# Fitting a helical minibinder to a Variovorax TrfB domain protein

This site poses a problem of mixed chemistry. A tyrosine, a methionine, valines and a pair of glycines form a largely nonpolar patch, with arginines and acidic side chains nearby. A binder has to cover the patch while giving the charged groups either a partner or continued access to water.

The target is a TrfB transcriptional repressor protein domain-containing protein from Variovorax, and the sequence used may be just one domain of it. The binder is a helical miniprotein of 83 residues.

Target sequence: MTRSEFNALSKRARLRATLSRDAAYMVLVGGVRPGIAAREVGTTPQALTNTLRKLRDAMKESTAHSRTHAAADHHVGS

Starting binder sequence: SEEEELRELRILNAMGKLFVKAVNIDHLPSKALKDFYNAAKKAASLEKKGASEKAIEKEQIKMLKAFDAFSPEDREIFARILQ

The predicted pose of the binder on its target:
Amino acid sequence: MTRSEFNALSKRARLRATLSRDAAYMVLVGGVRPGIAAREVGTTPQALTNTLRKLRDAMKESTAHSRTHAAADHHVGS
Amino acid sequence: SEEEELRELRILNAMGKLFVKAVNIDHLPSKALKDFYNAAKKAASLEKKGASEKAIEKEQIKMLKAFDAFSPEDREIFARILQ
């Protein structure tokens, strides 16, 4: 994915500026292996996996919110 | 914000170091990939010399511009090299 697409997705997922977000950027934007990305930024493989799952869930949640947009947008993907 | 932009440059710099170690510039087929390589190599050289943060960031901004100019094929080549 592009830098712009990642930044928009990260914002939609409400990700904080963490090392696991930095590693997810390397994986999704750069194509770096998850294990290498986690090591390069100094995070754990588990933290990276959790962050990638949140990003995936945020992509799915955009469709669900279109159907139920009466509710406040308080849900963060998981 | 300036903090988010600087954070992005740091991540890009880390990928640039991996990239420069993994490939020879003569094997890169596009201008954008070569531009990224050259800027990444210069940023790493400046770091080793203890140059100012501004001098290093100038090269990292060149890396960012080159990265944004990647075609879909350039992105595929980049990802393959970094695996």
């Amino acid at each position: 994915m592009t830098r712009s697409e990642f930044n928009a997705l990260s914002k939609r997922a409400r990700l904080r500026a963490t090392l696991s977000r930095d590693a997810a950027y390397m994986v999704l934007v750069g194509g770096v292996r998850p294990g290498i990305a986690a090591r390069e930024v100094g995070t754990t493989p588990q933290a990276l996996t959790n962050t990638l799952r949140k990003l995936r869930d945020a992509m799915k949640e955009s469709t669900a919110h279109s159907r139920t947009h009466a509710a406040a947008d308080h849900h963060v993907g998981s | 914000s300036e903090e988010e932009e600087l954070r992005e440059l740091r991540i890009l710099n880390a990928m640039g170091k991996l990239f420069v170690k993994a490939v020879n510039i003569d094997h890169l087929p596009s201008k954008a990939l070569k531009d990224f390589y050259n800027a990444a190599k210069k940023a790493a050289s400046l770091e080793k010399k203890g140059a100012s943060e501004k001098a290093i960031e100038k090269e990292q901004i060149k890396m960012l511009k080159a990265f944004d100019a990647f075609s879909p094929e350039d992105r595929e080549i980049f990802a393959r090299i970094l695996q």

All structures and binding effects here are computed by a model rather than measured.

In the starting complex, binder helix 1 makes most of the contacts. Its Glu4, Arg7 and Glu8 form salt bridges with target Arg21, Asp22 and Arg3, respectively. Its Ile11 and Met15 lie against target Tyr25 and Met26, and its Leu18 meets target Glu40. On binder helix 3, Leu64, Phe67 and Asp68 gather around target Arg3, while Phe78 and Leu82 of helix 4 rest on target Gly30 and Val32.

Each round changes the baseline, meaning the best design so far, and is judged against it. Changes always refer to binder positions.

## Round 1: L64N

Introducing L64N is predicted to lower binding to the target. Leu64, on binder helix 3, lies against target Arg3, and the shorter asparagine offers a hydrogen bond instead. Meanwhile, binder Glu8 loses its salt bridge to target Arg3 and its hydrogen bond to target Tyr25, and bonds to target Asn7. The cost may lie in this disturbance of the neighbouring polar network. The starting design remains the baseline.

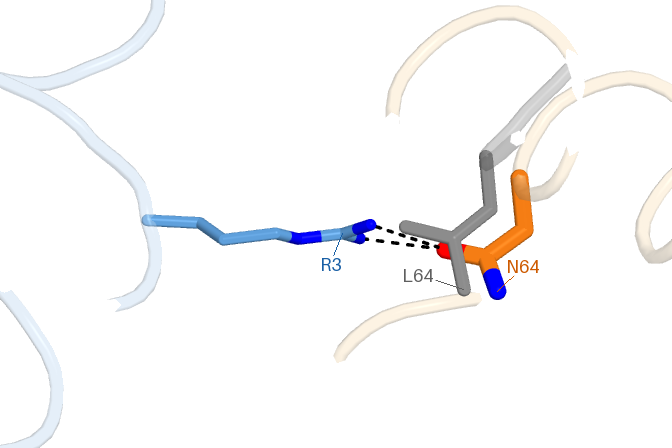
L64N beside target Arg3, with the old side chain in gray, the new one in orange and the target in blue. Only one of the repeated predictions is pictured each time, with dashes for its possible hydrogen bonds; the discussion ignores those that don't recur across predictions.

## Round 2: E4F

Modeling suggests that, with E4F, the binder loses much of its affinity. Glu4, early in binder helix 1, pairs with target Arg21. Phenylalanine cannot replace that charge and settles against target Asn7, while binder Met15 slips away from target Tyr25. The salt bridge appears to be worth more than the new aromatic contact, and Glu4 stays.

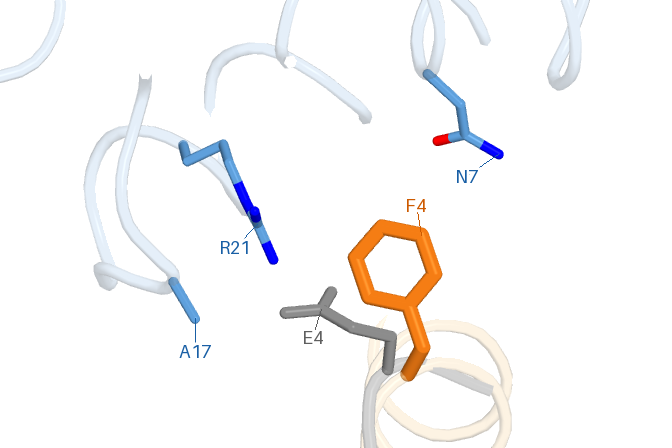
E4F with target Asn7, Ala17 and Arg21.

## Round 3: M15F+K17W+N24G+A79E

M15F+K17W+N24G+A79E seems to diminish predicted affinity sharply. Binder Phe15 keeps methionine's contacts with target Tyr25, Met26 and Val32 and adds Gly30. On binder helix 4, Glu79 reaches target Gly31, which alanine only grazes. Binder positions 17, in helix 1, and 24, in a loop, have no stable target contact before or after.

Binder Arg7 fits less closely against target Asp22, but the contacts do not account for so large a loss. A rigid ring at 15, an acid near target backbone carbonyls or a more flexible loop could each contribute. None of the changes is kept.

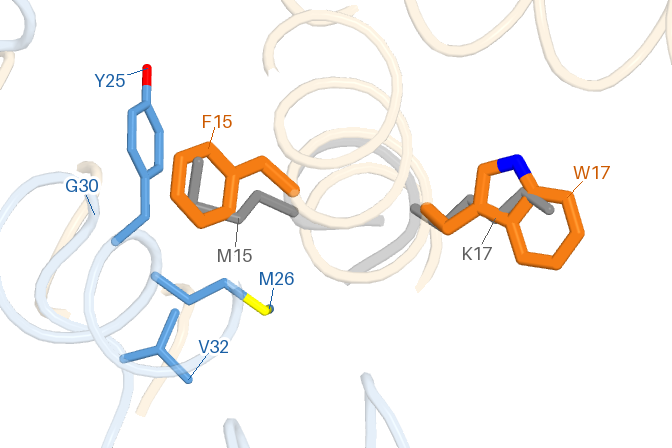
M15F and K17W with target Tyr25, Met26, Gly30 and Val32.

## Round 4: E8V+I11H+L64W+R75G

For E8V+I11H+L64W+R75G, the predicted outcome is a large loss of affinity. The variant cannot be placed reliably on the target, so only the old contacts offer clues. Valine lacks the carboxylate that binder Glu8 presents to target Arg3 and Tyr25. Histidine puts a polar ring where binder Ile11 fits against target Asp22, Tyr25 and Met26. Tryptophan adds bulk beside target Arg3, and glycine may destabilize binder helix 4 near target Thr2. These effects cannot be separated, and the baseline stands.

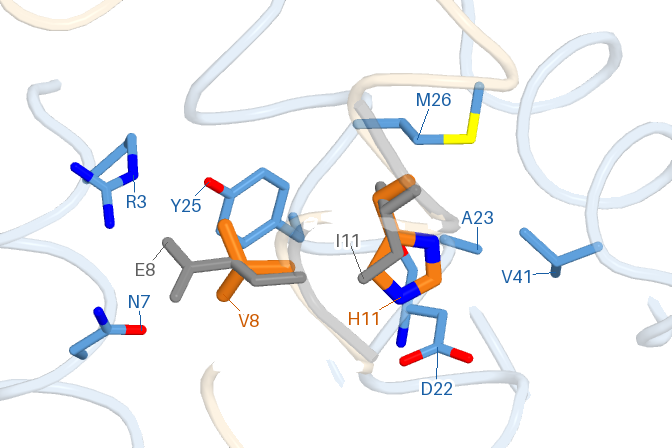
I11H and E8V, laid onto the earlier design's pose, near target Arg3, Asp22, Tyr25 and Met26.

## Round 5: M15L

With M15L, this binder is expected to hold the target more tightly. Leucine, in binder helix 1, preserves the contacts with target Tyr25 and Met26 and exchanges Val32 for Gly30. Binder Leu82 also gains contact with target Gly30, although binder Arg7 sits less snugly against target Asp22.

Leucine is branched and less flexible than methionine, so it may fit this patch while giving up less freedom on binding. M15L is carried forward into the new baseline.

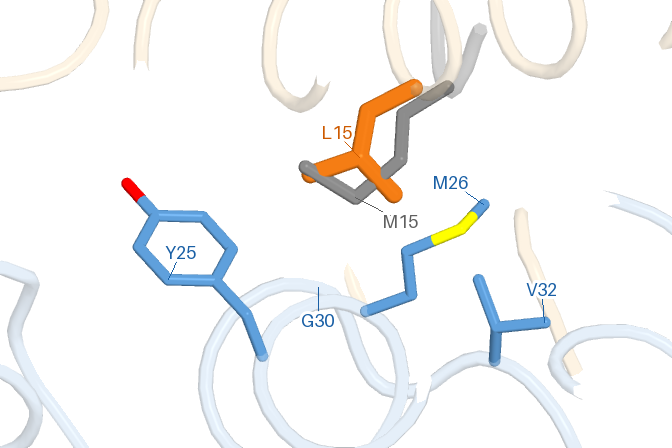
M15L with target Tyr25, Met26, Gly30 and Val32.

## Round 6: L18Y

Introducing L18Y is predicted to lower binding greatly. Leu18, on binder helix 1, touches target Glu40. Tyrosine keeps that contact, adds a hydrogen bond to it and reaches target Ile36. Elsewhere, binder Arg7 closes in on target Asp22, and binder Leu82 leaves target Gly30.

The local contacts look richer and do not explain the loss. Perhaps the larger ring shifts how the whole binder sits, a reason to be wary of judging a change by its new hydrogen bond. Leu18 stays.

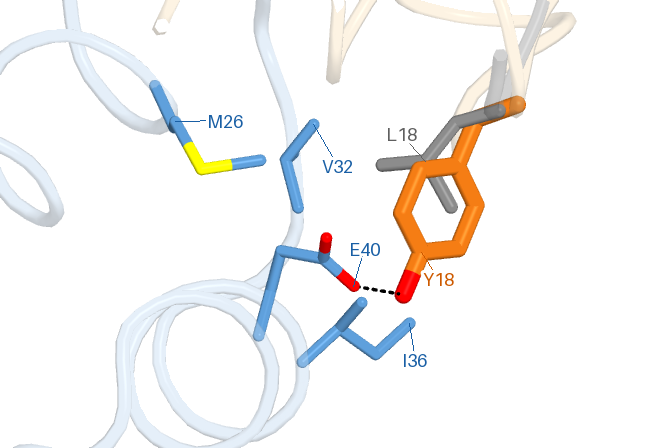
L18Y with target Met26, Val32, Ile36 and Glu40.

## Round 7: R7Y+L18N+D68E+L82S

Modeling suggests that R7Y+L18N+D68E+L82S costs the binder much of its affinity. No trustworthy bound arrangement emerges. In the baseline, binder Arg7 and Asp68 pair with target Asp22 and Arg3; tyrosine removes the first charge and glutamate extends the second. Binder Leu18, at target Glu40, and binder Leu82, at target Gly30 and Val32, both become small and polar. Losing charge pairing and nonpolar cover together is a plausible cause, and the set is dropped.

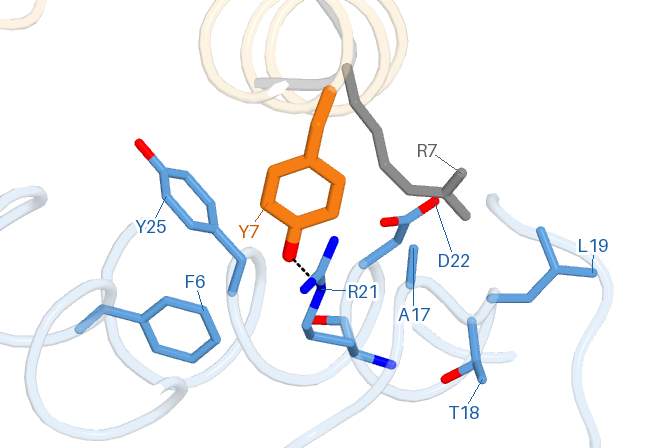
R7Y with nearby target residues, including Ala17, Arg21 and Asp22.

## Round 8: A14R+M63L+F67N+A79K

A14R+M63L+F67N+A79K seems to enhance predicted affinity. On binder helix 1, Ala14 only brushes target Met26, whereas arginine reaches target Glu40, forming a salt bridge and a hydrogen bond to its backbone. On binder helix 4, Lys79 lies across target Gly30 and Gly31, which alanine scarcely reaches. Glycines leave the backbone exposed, and lysine's long hydrocarbon stem may suit such a surface.

On binder helix 3, Asn67 retains phenylalanine's contact with target Arg3 but gives up Val29, and position 63 has no lasting target contact either way. Binder Leu12 also comes to rest on target Tyr25. The gain cannot be assigned to any single change, and all four join M15L in the baseline.

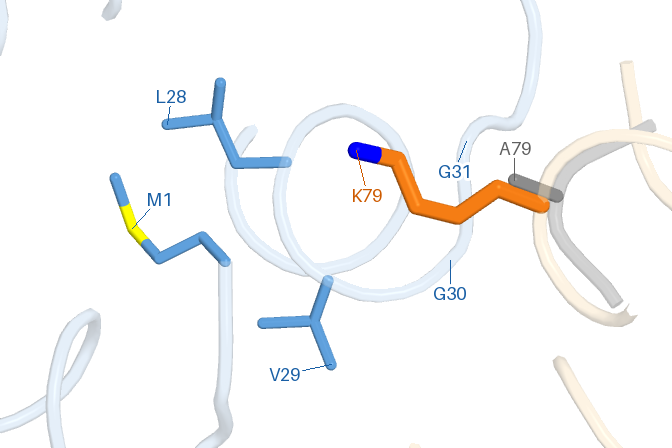
A79K with target Met1, Leu28, Val29, Gly30 and Gly31.

## Round 9: R7H+E8D+L18H+K79Y

For R7H+E8D+L18H+K79Y, the prediction is a steep fall in affinity. The modelled complex is too uncertain to read new contacts from. Histidine, shorter and mostly neutral, is unlikely to reproduce the salt bridge from binder Arg7 to target Asp22. Aspartate keeps the charge of binder Glu8 but may not span target Arg3, Asn7 and Tyr25. Rings also replace binder Leu18, now only lightly engaged, and Lys79, which covers the target's glycine pair. The cause is unresolved, and the baseline is unchanged.

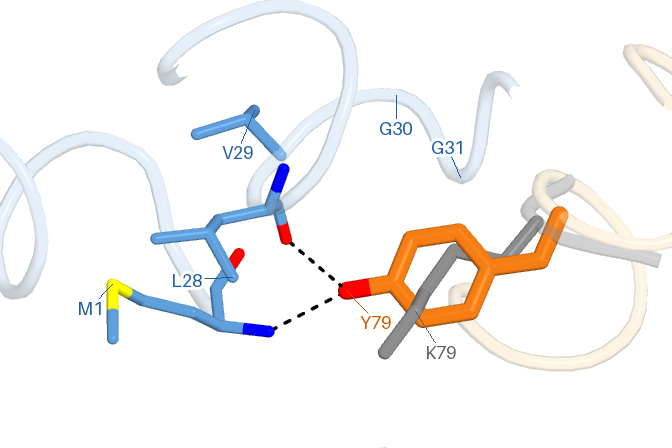
K79Y with nearby target residues, including Val29, Gly30 and Gly31.

## Round 10: K79H

With K79H, the binder is expected to hold the target about as well as the baseline does. Histidine covers target Gly30 and Gly31 as lysine does and adds a hydrogen bond to the backbone of target Val29. This suggests that a full positive charge is unnecessary at this helix 4 position. With no clear gain, Lys79 stays.

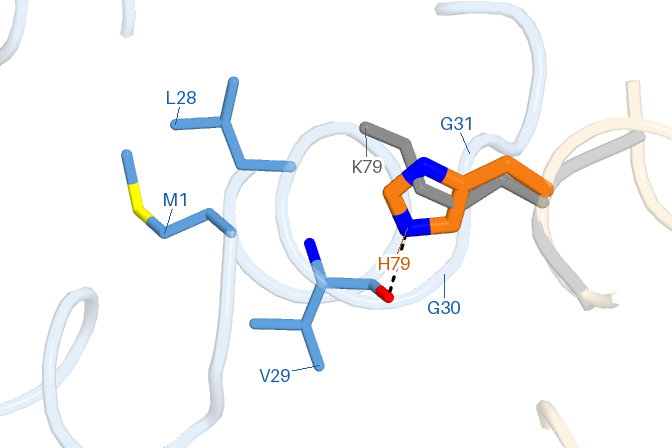
K79H with target Met1, Leu28, Val29, Gly30 and Gly31.

## Round 11: E8T+N67Y+F78L+K79L

Introducing E8T+N67Y+F78L+K79L is predicted to weaken binding severely. Threonine loses the salt bridge and hydrogen bonds of binder Glu8 and hardly reaches target Arg3 or Tyr25. Binder Leu78 only skims target Gly30, where phenylalanine sits closely. In contrast, binder Tyr67 touches target Val29 as well as Arg3, and binder Leu79 still covers the glycines.

Binder Leu12 and Leu15 both lose target Tyr25, and binder Asp68 loosens against target Arg3. The smaller side chains at 8 and 78 are reasonable suspects, though neither is tested alone. Nothing is carried forward.

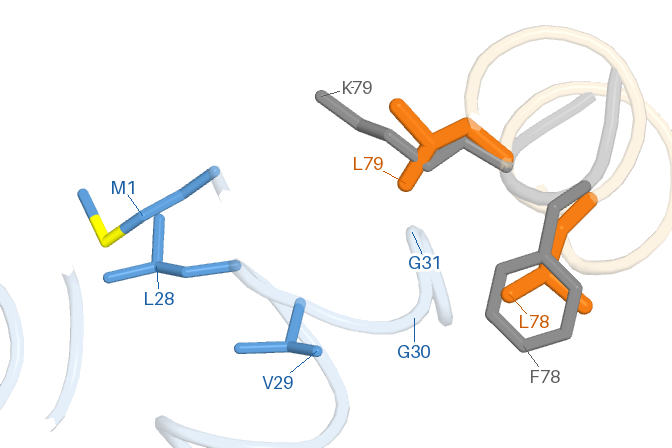
K79L and F78L with target Met1, Leu28, Val29, Gly30 and Gly31.

## Round 12: R14A

Modeling suggests that, with R14A, the binder roughly retains its affinity. Restoring alanine removes this position's salt bridge and backbone hydrogen bond to target Glu40, leaving a faint contact with target Met26. Binder Arg7 fits more closely against target Asp22.

This reversal isolates one part of round 8: convincing as its contacts look, Arg14 appears unnecessary for that predicted gain. Exposed salt bridges often barely repay the cost of shedding water, which may be the case here. The baseline keeps Arg14.

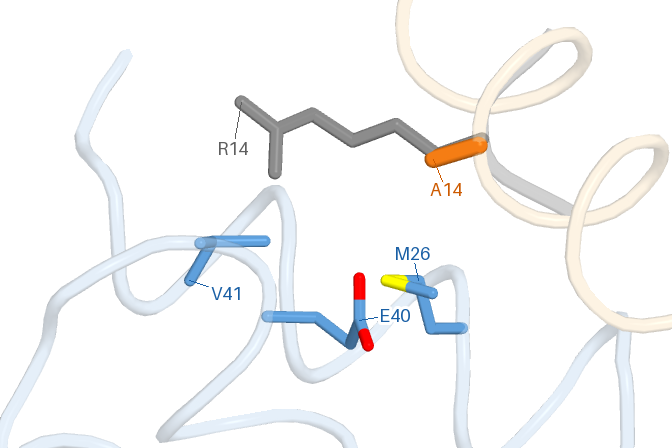
R14A with target Met26, Glu40 and Val41.

## Round 13: R75Q

R75Q seems to leave predicted affinity intact. Arg75, on binder helix 4, leans on target Thr2, while glutamine instead hydrogen bonds to the backbone of target Val29. Binder Arg7 draws closer to target Asp22, but binder Asn67 and Leu82 lose their contacts with target Arg3 and Val32, respectively. These exchanges may balance or may each matter little. Arg75 remains.

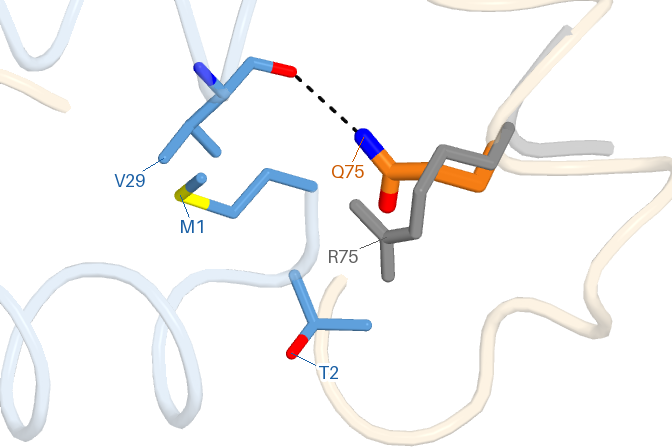
R75Q with target Met1, Thr2 and Val29.

## Round 14: L12M

For L12M, the predicted outcome is essentially no change in affinity. Like leucine, methionine at this helix 1 position lies against target Tyr25, and it also extends to target Arg3. Binder Arg14 gains contact with target Met26, while binder Leu82 loses target Val32. Either nonpolar side chain appears adequate beside the tyrosine ring, and Leu12 stays.

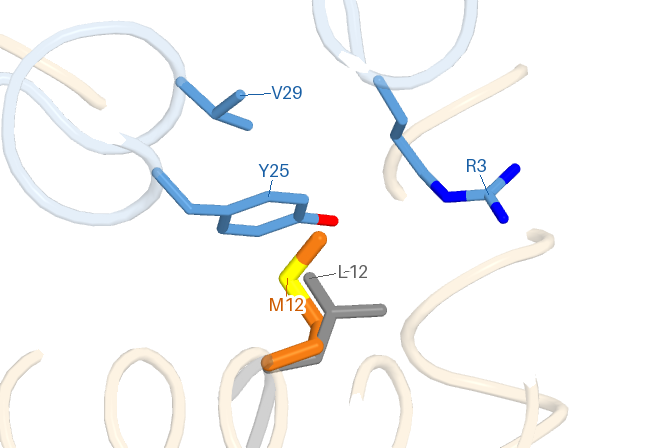
L12M with target Arg3, Tyr25 and Val29.

## Round 15: I77E

Carrying I77E, the binder is expected to bind much like the baseline. Neither side chain at this helix 4 position makes a stable target contact, which probably explains why a new charge is tolerated. Binder Leu82 again parts from target Val32 with no evident cost. The change is not adopted.

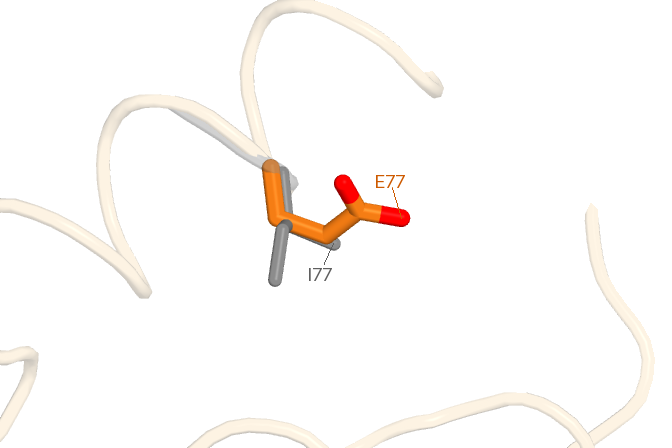
I77E, with no target residue close enough to be drawn.

## Round 16: L64Q

Introducing L64Q is predicted to leave binding about the same. Glutamine lies along target Arg3 as leucine does, and binder Leu82 loses target Val32. Unlike asparagine in round 1, this amide leaves the bonds of binder Glu8 in place. Reach may therefore matter more than nonpolar character at position 64, although the two rounds use different baselines. Leu64 is retained.

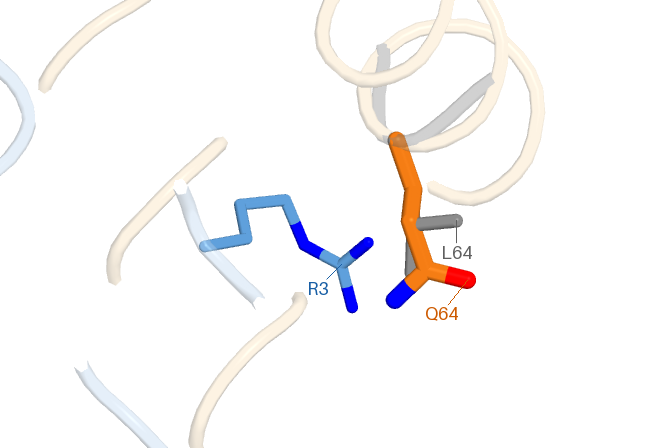
L64Q beside target Arg3.

## Round 17: E4Q+R7K+E8Q+L82Q

Modeling suggests that, with E4Q+R7K+E8Q+L82Q, the binder loses a great deal of affinity. Binder Gln4 and Gln8 still touch target Arg21 and Arg3 but cannot form salt bridges, and Gln8 also lacks the hydrogen bond to target Tyr25. Binder Lys7 preserves the pairing with target Asp22, while binder Gln82 keeps target Gly30 and loses Val32.

The nonpolar centre shifts too. Binder Ile11 gains target Met26, but binder Leu12 leaves target Tyr25 and Leu15 leaves both. Neutralizing the glutamates is a likely contributor, consistent with round 2, though not isolated here. The set is dropped.

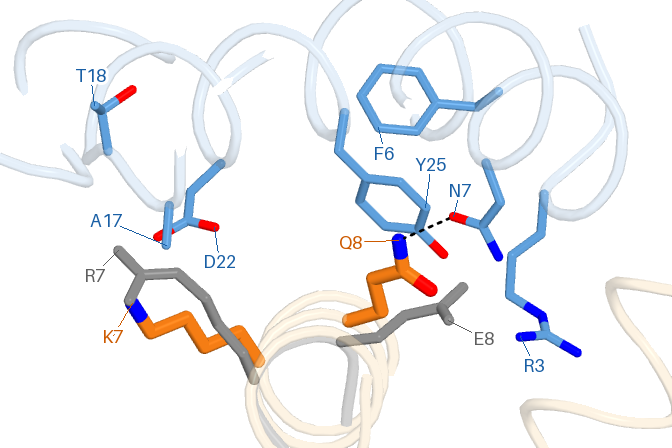
E8Q and R7K with nearby target residues, including Arg3, Asn7, Asp22 and Tyr25.

## Round 18: L64E

L64E seems to leave computed affinity much as it is. Glutamate keeps leucine's contact with target Arg3 and adds a salt bridge, while binder Leu82 loses target Val32. Binder Glu8 and Asp68 already pair with that arginine, so another acid may have little to add. The baseline stands.

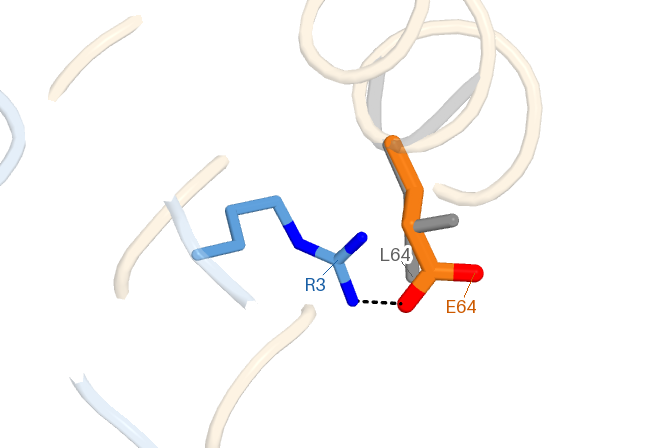
L64E beside target Arg3.

## The final design and what the target wants

The best design is the baseline from round 8, A14R+M15L+M63L+F67N+A79K relative to the start. It is predicted to bind far better than the starting design, and its interface is modelled with confidence.

Final binder sequence: SEEEELRELRILNRLGKLFVKAVNIDHLPSKALKDFYNAAKKAASLEKKGASEKAIEKEQIKLLKANDAFSPEDREIFKRILQ

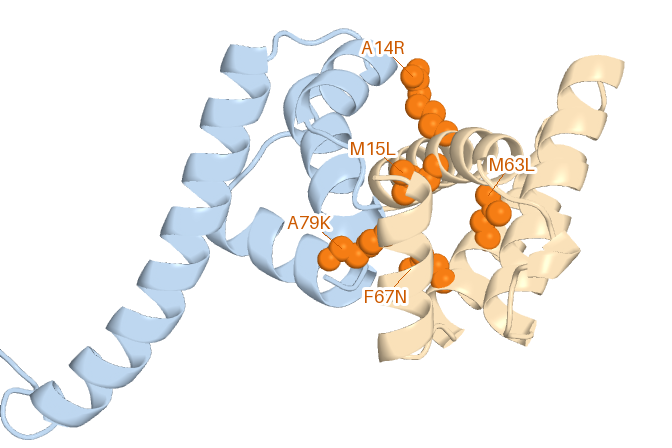
The whole final complex, with the target in pale blue, the binder in pale orange and the side chains that differ from the start as orange spheres.

The predictions favor a binder whose helix 1 lays aliphatic side chains at 11, 12 and 15 over the patch around target Tyr25. Leucine at 15 is the only change shown to help on its own, while position 12 accepts leucine or methionine. Beside this centre, they favor matched charges: binder Glu4 for target Arg21, a long basic residue at 7 for target Asp22, and binder Glu8 for target Arg3, Asn7 and Tyr25. The evidence for positions 7, 8 and 11 comes from combined changes and is less direct.

On binder helix 3, the favored designs keep Asp68 and place leucine, glutamine or glutamate at 64 against target Arg3. On helix 4, they cover the target's glycine pair with Phe78, Leu82 and lysine or histidine at 79. Extra salt bridges from binder positions 14 and 64 bring no clear predicted benefit, and positions 75 and 77 tolerate the polar replacements tried.

The predictions argue against phenylalanine at binder position 4, tyrosine at 18 and asparagine at 64, and against combinations that neutralize or shorten the charged side chains at 4, 7 and 8.